# Fitting a Nanobody to the Basic Strand Surface of a KTSC Domain

How does a binder hold a protein surface crowded with positive charge, where greasy patches are small and much of what is on offer is backbone? That is the problem posed by the KTSC domain-containing protein from a Chthoniobacterales bacterium. The binder here is a nanobody, a single antibody domain that makes most of its contacts through three loops, CDR1, CDR2 and CDR3. Every structure and every binding effect below is computed, not measured.

Target sequence: MQRQPVQSRAIAAIGYSRQLRTLEVEFHRGGTYRYLQVPPSVHQQLMAAESKARFYNRKVRGKYRALRVKRSQQKERRR

Starting nanobody: EVQLVESGGGLVQAGGSLRLSCAASGRTSGILIMGWFRQAPGKERTFVARIYTSNGDTYYADSVKGRFTISRDNAKNTVYLQMNSLKPEDTAIYYCAAFVEEEDGWLSQYWGQGTQVTVSS

Backbone model:
């Protein structure tokens, strides 16, 4: 899953897979997490948010099953 | 921890049907998503379909919608891909994949060895 860098003090990059319906959030500190069964609309709203960290805390954190992933697996688009 | 074994591939004429199976074994209680990907010669591996084990939610690549159906046998940890109205463009190695929650909360991805599907015109 490919992640796009974003402007945020807390979040380094965000990726989304419509195919798997998964959101991926890379933090500047604390690792990378994949959130399961995240609607595409939530991803769209997160990317459009003025403060991505604030949106994440209100609408994503604790709302979806989250699993830790390795950074190298999350940076590759190729299989 | 998890082993995936595909079966059901083969040679079929355009317009025909095939049913692929993928049996999961090992530590199967952590499987969250199962799916199918395919790789045509010289191409990248691409998504075909997946199913969530929690609620049976499915999703298909646009190129296979209406022709392919993914399903799961809850009792046997087996996922199927029913492929109808096959086209030469469906020719590929088909890989089963599983996305698994490990004991420590990490997400791991497992792949089968692949099964060849060849659609002749």
């Amino acid at each position: 899953m490919q992640r796009q860098p974003v402007q945020s003090r807390a979040i380094a990059a965000i990726g989304y897979s419509r195919q798997l319906r998964t959101l991926e959030v890379e933090f500047h500190r604390g690792g990378t997490y994949r959130y399961l069964q995240v609607p595409p609309s939530v991803h769209q709203q997160l990317m459009a948010a003025e403060s991505k960290a604030r949106f994440y805390n209100r609408k994503v954190r604790g709302k979806y099953r989250a699993l830790r992933v390795k950074r190298s697996q999350q940076k590759e688009r190729r299989r | 921890e998890v082993q995936l074994v595909e079966s059901g591939g083969g040679l079929v004429q355009a317009g025909g049907s095939l049913r692929l199976s993928c049996a999961a074994s090992g530590r199967t209680s952590g499987i969250l998503i199962m799916g199918w990907f395919r790789q045509a010669p010289g191409k990248e591996r691409t998504f075909v379909a997946r199913i969530y084990t929690s609620n049976g939610d499915t999703y298909y690549a646009d190129s296979v919608k209406g022709r392919f159906t993914i399903s799961r046998d809850n009792a046997k940890n087996t996922v199927y891909l029913q492929m109808n109205s096959l086209k030469p463009e469906d020719t590929a190695i088909y890989y089963c994949a599983a996305f698994v929650e490990e004991e420590d909360g990490w997400l791991s991805q497992y792949w089968g060895q692949g099964t060849q599907v060849t659609v002749s015109s």

Residues are numbered sequentially along each chain. The target's site is built mostly from strands and loops. Arg18, Arg34, Arg65, Arg68 and Lys70 supply positive charge, while Leu20, Leu36, Leu67 and Val69 offer hydrophobic footholds between them. In the starting model, the binder's Glu101 forms a salt bridge with the target's Arg65, and the backbones of the binder's Gly105 and Leu107 hydrogen-bond with the backbone of the target's Arg68. Each step below edits the working design, meaning the best design so far.

## Step 1: L32I

The edit L32I, in CDR1, is computed to be strongly unfavorable, and the working design stays as it was. Leu32 rests against the target's Leu36 and Arg65. With isoleucine, the model no longer settles on a dependable arrangement, so there are no new contacts to compare. Isoleucine is just as greasy and about as large, but it branches closer to the backbone; the likely inference is that this pocket is sensitive to side-chain shape as well as hydrophobicity.

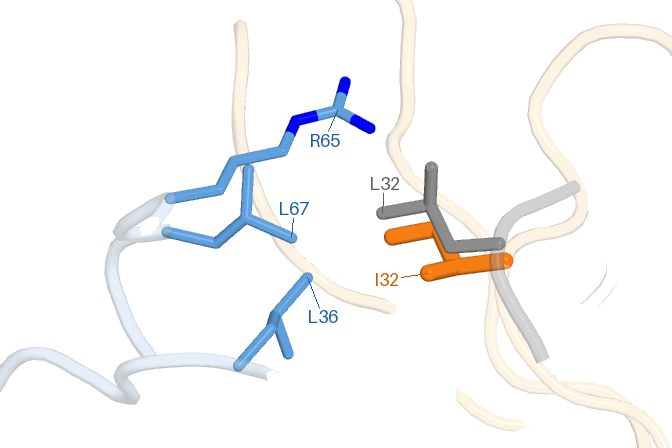
L32I in close-up, with the old side chain in gray, the new one in orange and the target's Leu36, Arg65 and Leu67 in blue. Only one of the repeated predictions is pictured each time, with dashes for its possible hydrogen bonds; the text follows the consensus of the predictions, so the two can differ.

## Step 2: F99L

Predicted affinity decreases with F99L, an edit in CDR3, so Phe99 is retained. Phe99 packs against the target's Leu20. Leucine in its place only grazes the target's Arg34, although the binder's Asn55, over in CDR2, picks up a hydrogen bond to the target's Gln37. The smaller side chain has probably given up useful hydrophobic contact that the new hydrogen bond does not repay.

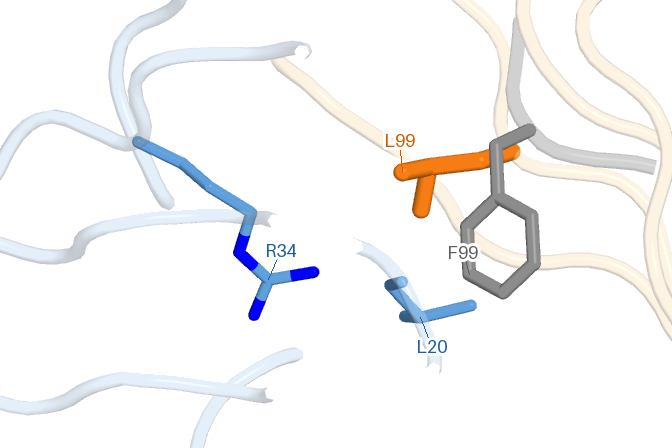
F99L in close-up, with the target's Leu20 and Arg34.

## Step 3: G105S

By the score, G105S is far superior, and it is carried forward into the working design. Residue 105 lies in CDR3, where its backbone pairs with that of the target's Arg68, and this pairing is the same before and after. The listed gain is elsewhere: Asn55 hydrogen-bonds to the target's Gln37. That contact also appeared in step 2 without rescuing the design, so the contacts do not fully explain so large an improvement. One possibility is that serine, less flexible than glycine, helps hold the loop in its pairing shape.

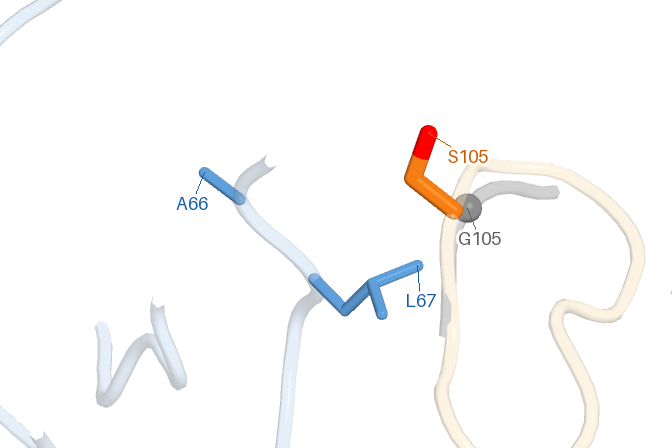
G105S in close-up, with the target's Ala66 and Leu67.

## Step 4: F99L and S108G

Together, F99L and S108G are computed to be favorable, and both edits join the working design. Phe99 had packed on the target's Leu20; Leu99 now packs on Leu36 instead. Ser108 had no steady partner, and Gly108 just brushes the target's Gln73. Next to it, the backbone of the binder's Leu107 gains a hydrogen bond to Gln73, while the binder's Tyr59 loses its packing on the target's Arg18. F99L was unfavorable in step 2, but there leucine did not reach Leu36. Its value seems to depend on the surrounding loop, and this pair alone cannot divide the credit.

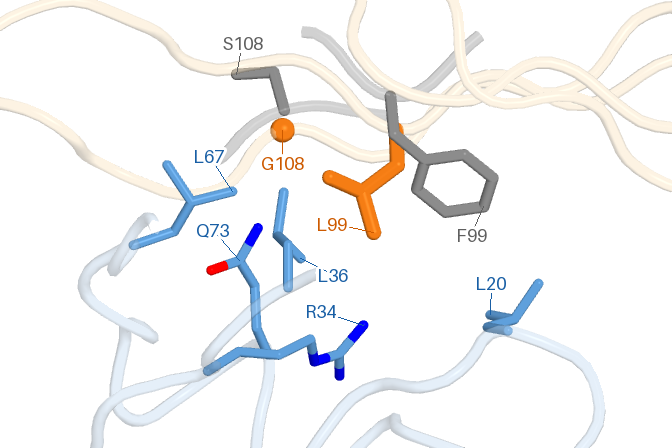
F99L and S108G in close-up, with the target's Leu20, Arg34, Leu36, Leu67 and Gln73.

## Step 5: L99F

L99F restores phenylalanine while keeping Ser105 and Gly108, and it is inferior by the score. The working design keeps Leu99. Phe99 returns to the target's Leu20 and leaves Leu36. Leu107 gains packing on the target's Val69, but its backbone loses the hydrogen bond to Gln73. This step isolates position 99: in the present loop, leucine is predicted to serve better than phenylalanine, perhaps because its smaller size suits the packing on Leu36.

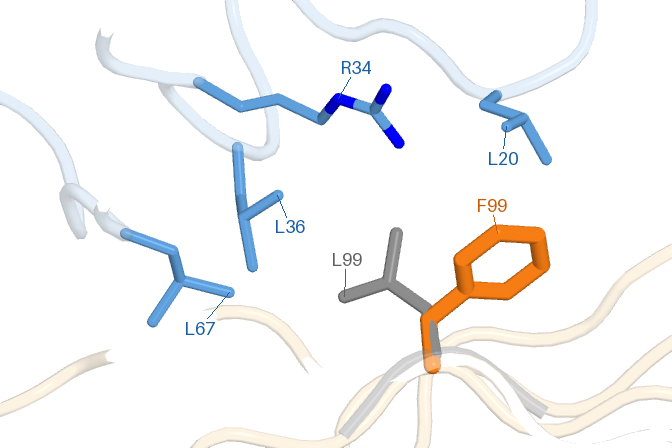
L99F in close-up, with the target's Leu20, Arg34, Leu36 and Leu67.

## Step 6: L32D

Predicted affinity decreases sharply with L32D, which is not kept. In the working design, Leu32 touches the target's Leu67 as well as Leu36 and Arg65. Aspartate might have been expected to attract Arg65, yet the model cannot place this variant reliably. A plausible reading is that a charged side chain is poorly suited to a spot lined by two leucines, and that a nearby arginine does not make up for it.

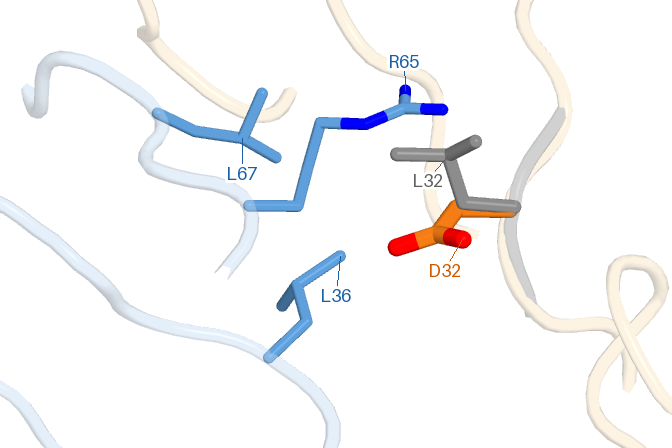
L32D in close-up, laid onto the earlier design's pose, with the target's Leu36, Arg65 and Leu67.

## Step 7: L32Y

L32Y is also computed to be strongly unfavorable, leaving Leu32 in place. Tyrosine keeps some hydrophobic character but is much bulkier and carries a polar hydroxyl. Again no trustworthy arrangement emerges, so the loss cannot be traced to any particular contact. Size is the likeliest problem: the space beside Leu36, Arg65 and Leu67 appears to fit leucine closely.

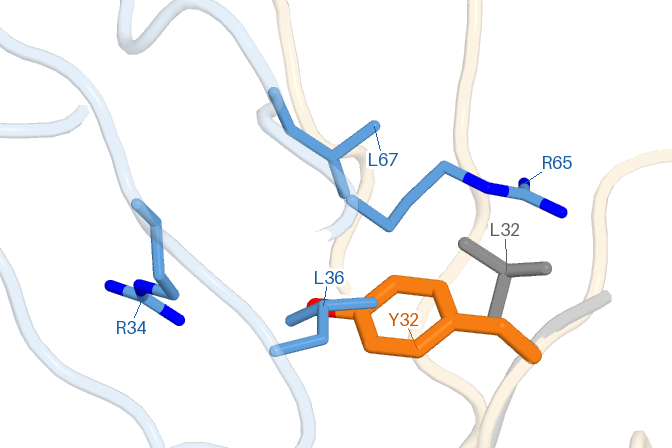
L32Y in close-up, laid onto the earlier design's pose, with the target's Arg34, Leu36, Arg65 and Leu67.

## Step 8: Y52D

With Y52D, in CDR2, the score is far inferior, and Tyr52 remains. This tyrosine does two jobs. Its side chain hydrogen-bonds to the backbone of the target's Leu20 and Gln37, and it also packs on Gln37. The aspartate variant has no well-defined placement in the model. Aspartate can still form hydrogen bonds, but it is short, charged and lacks an aromatic ring, so it probably cannot do both jobs.

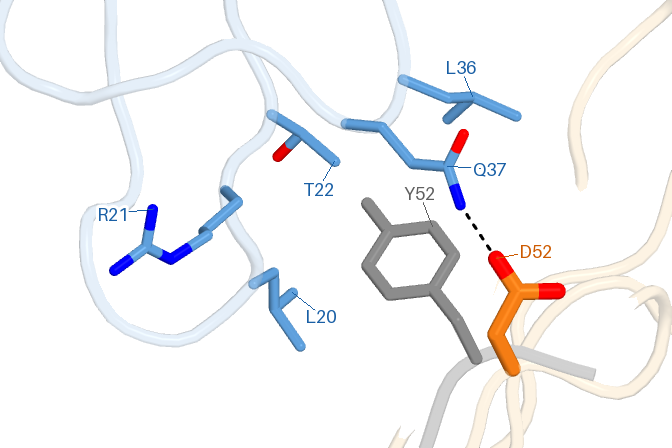
Y52D in close-up, with the target's Leu20, Arg21, Thr22, Leu36 and Gln37.

## Step 9: Y59S

Y59S leaves predicted affinity about level, so the edit is not adopted. Tyr59, at the edge of CDR2, packs on the target's Gln19, whereas Ser59 hardly reaches it. Meanwhile the binder's Phe47, a framework residue, gains packing on the target's Leu20. That gain may offset the lost tyrosine contact. In either case, a large aromatic side chain does not appear essential here.

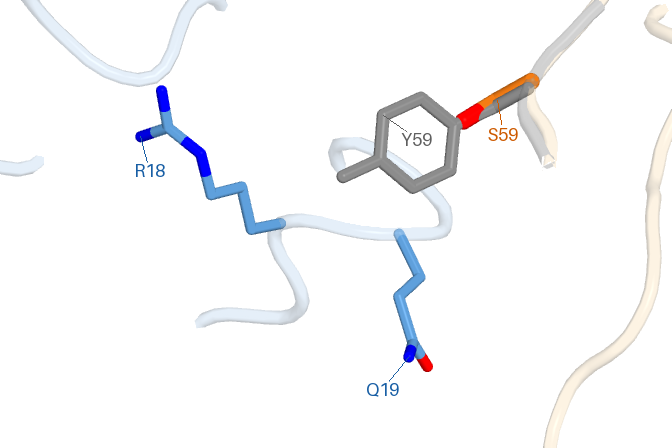
Y59S in close-up, with the target's Arg18 and Gln19.

## Step 10: W106D

W106D, in CDR3, is computed to be strongly unfavorable, and Trp106 stays. The tryptophan covers the target's Arg68, Val69 and Lys70. On charge alone, aspartate between two basic residues looks attractive, but the model offers no reliable position for it. The inference is that this site depends more on the broad aromatic surface of tryptophan than on a negative charge.

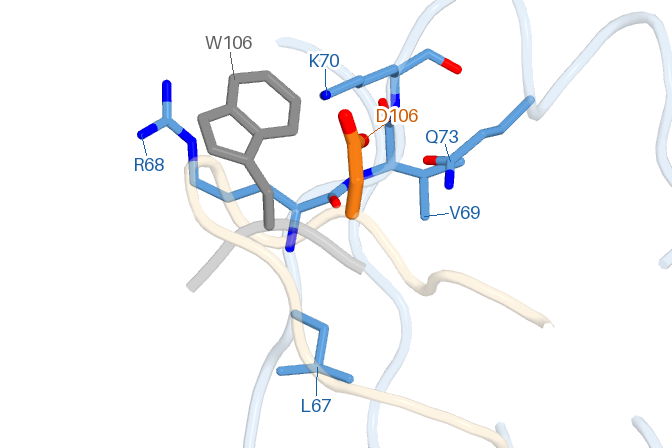
W106D in close-up, laid onto the earlier design's pose, with the target's Leu67, Arg68, Val69, Lys70 and Gln73.

## Step 11: D104R and S105N

The pair D104R and S105N is neither superior nor inferior by the score, and the working design is unchanged. Both residues meet the target's Arg68 through their own backbones, and both hydrogen-bonding arrangements survive the edits. This may be why such different side chains are tolerated, even when aspartate's negative charge becomes arginine's positive one. Since the edits came together, small opposing effects could be hidden.

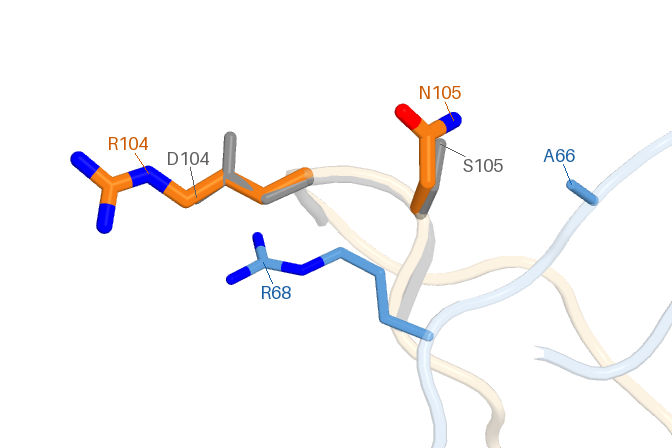
S105N and D104R in close-up, with the target's Ala66 and Arg68.

## Step 12: S105N and G108H

Made together, S105N and G108H cause a large decrease in predicted affinity, and neither is retained. The earlier contacts are the backbone pairing of Ser105 with Arg68 and the light touch of Gly108 on Gln73; the variant gives no dependable contacts to set against them. Asn105 was tolerated beside Arg104 in step 11, so suspicion falls on His108, whose bulky ring replaces a residue with no side chain. That remains an inference, because G108H was not tried alone.

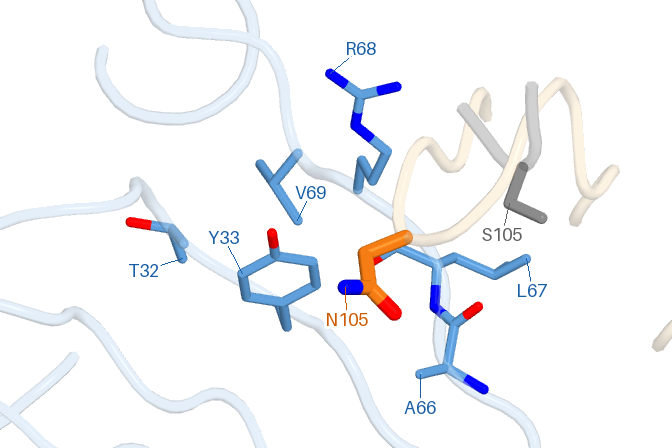
S105N in close-up, laid onto the earlier design's pose, with the target's Thr32, Tyr33, Ala66, Leu67, Arg68 and Val69.

## Step 13: I33Y

I33Y, in CDR1, is far inferior by the score, and Ile33 remains. The isoleucine only lightly touches the target's Leu20 and Thr22, so its contacts alone would not foretell so large a loss. With tyrosine, the model finds no settled binding arrangement. A much larger side chain may simply be too big for this part of the interface.

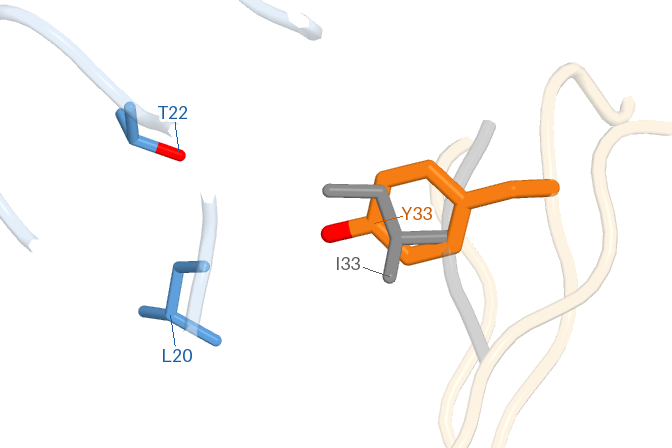
I33Y in close-up, with the target's Leu20 and Thr22.

## Step 14: I33H and Y52K

I33H and Y52K together are computed to be strongly unfavorable, so the working design keeps Ile33 and Tyr52. The pair replaces a greasy residue with a polar ring, and an aromatic one with a flexible positive charge. No credible arrangement results, and the blame cannot be divided. Lysine can form hydrogen bonds but has no aromatic ring, and its charge is likely unwelcome on so basic a surface.

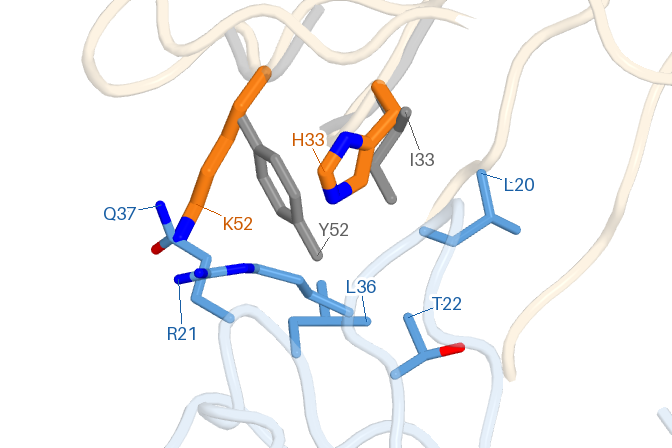
Y52K and I33H in close-up, laid onto the earlier design's pose, with the target's Leu20, Arg21, Thr22, Leu36 and Gln37.

## Step 15: R50K and Y52F

Predicted affinity falls steeply with R50K and Y52F, two CDR2 edits that are both left out. Arg50 uses its side chain to hydrogen-bond to the backbone of the target's Gln19, and it packs on Leu20. Lysine preserves the charge but not arginine's broad head group. Phenylalanine preserves the ring of Tyr52 but lacks the hydroxyl needed for its hydrogen bonds. Either change could plausibly hurt; the model gives no firm contacts, and the pair does not separate them.

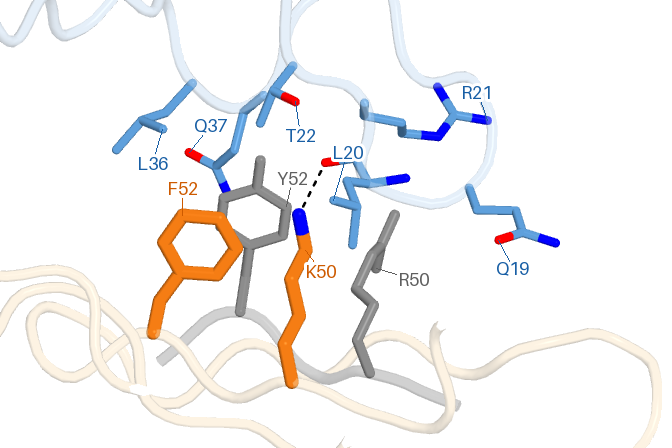
Y52F and R50K in close-up, with the target's Gln19, Leu20, Arg21, Thr22, Leu36 and Gln37.

## Step 16: S105T and G108H

S105T and G108H, as a pair, are far inferior by the score, and the working design stands. Once more the variant lacks a reliable placement. Threonine resembles serine with one extra methyl group, while histidine at 108 also featured in the large loss of step 12. The bulk of His108 is therefore a reasonable suspect, but Thr105 was not tested without it and cannot be cleared.

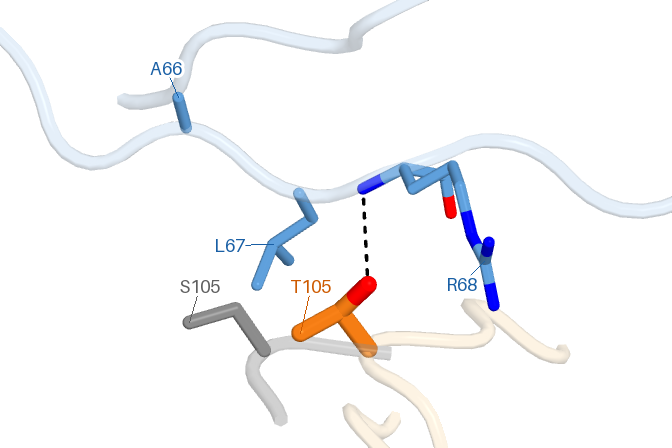
S105T in close-up, with the target's Ala66, Leu67 and Arg68.

## The final design

The best design overall is the one reached in step 4. It differs from the start by F99L, G105S and S108G, and its predicted affinity is far superior to that of the starting nanobody.

Final nanobody: EVQLVESGGGLVQAGGSLRLSCAASGRTSGILIMGWFRQAPGKERTFVARIYTSNGDTYYADSVKGRFTISRDNAKNTVYLQMNSLKPEDTAIYYCAALVEEEDSWLGQYWGQGTQVTVSS

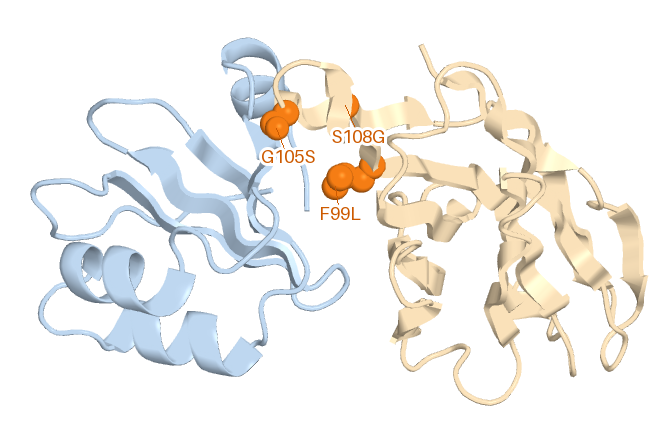
The whole final complex, with the target in pale blue, the binder in pale orange and the side chains that differ from the start as orange spheres.

## What this target wants from a binder

The predictions favor a binder that meets this basic surface with fitted hydrophobic contacts and well-placed hydrogen bonds, rather than with negative charge wherever an arginine is near. Position 32 calls for leucine: isoleucine, aspartate and tyrosine all fare far worse. Position 52 favors tyrosine, which combines a ring with a hydroxyl; aspartate fails alone, while lysine and phenylalanine fail only in pairs. Trp106 is best kept as a broad aromatic cover over Arg68, Val69 and Lys70, and Ile33 should not become tyrosine.

In CDR3, backbone pairing with Arg68 is a central feature. Serine at 105 is strongly preferred to glycine, and asparagine appears tolerable beside Arg104. Leucine at 99 is favored once Ser105 and Gly108 are present, but not in the original loop. Glycine at 108 belongs to the best combination, though its own share is unknown, and histidine there is best avoided on present evidence. Position 59 is more forgiving. Arg50 and Glu101 make sensible polar contacts and are prudent to keep, although Arg50 was changed only alongside Tyr52 and Glu101 was never changed.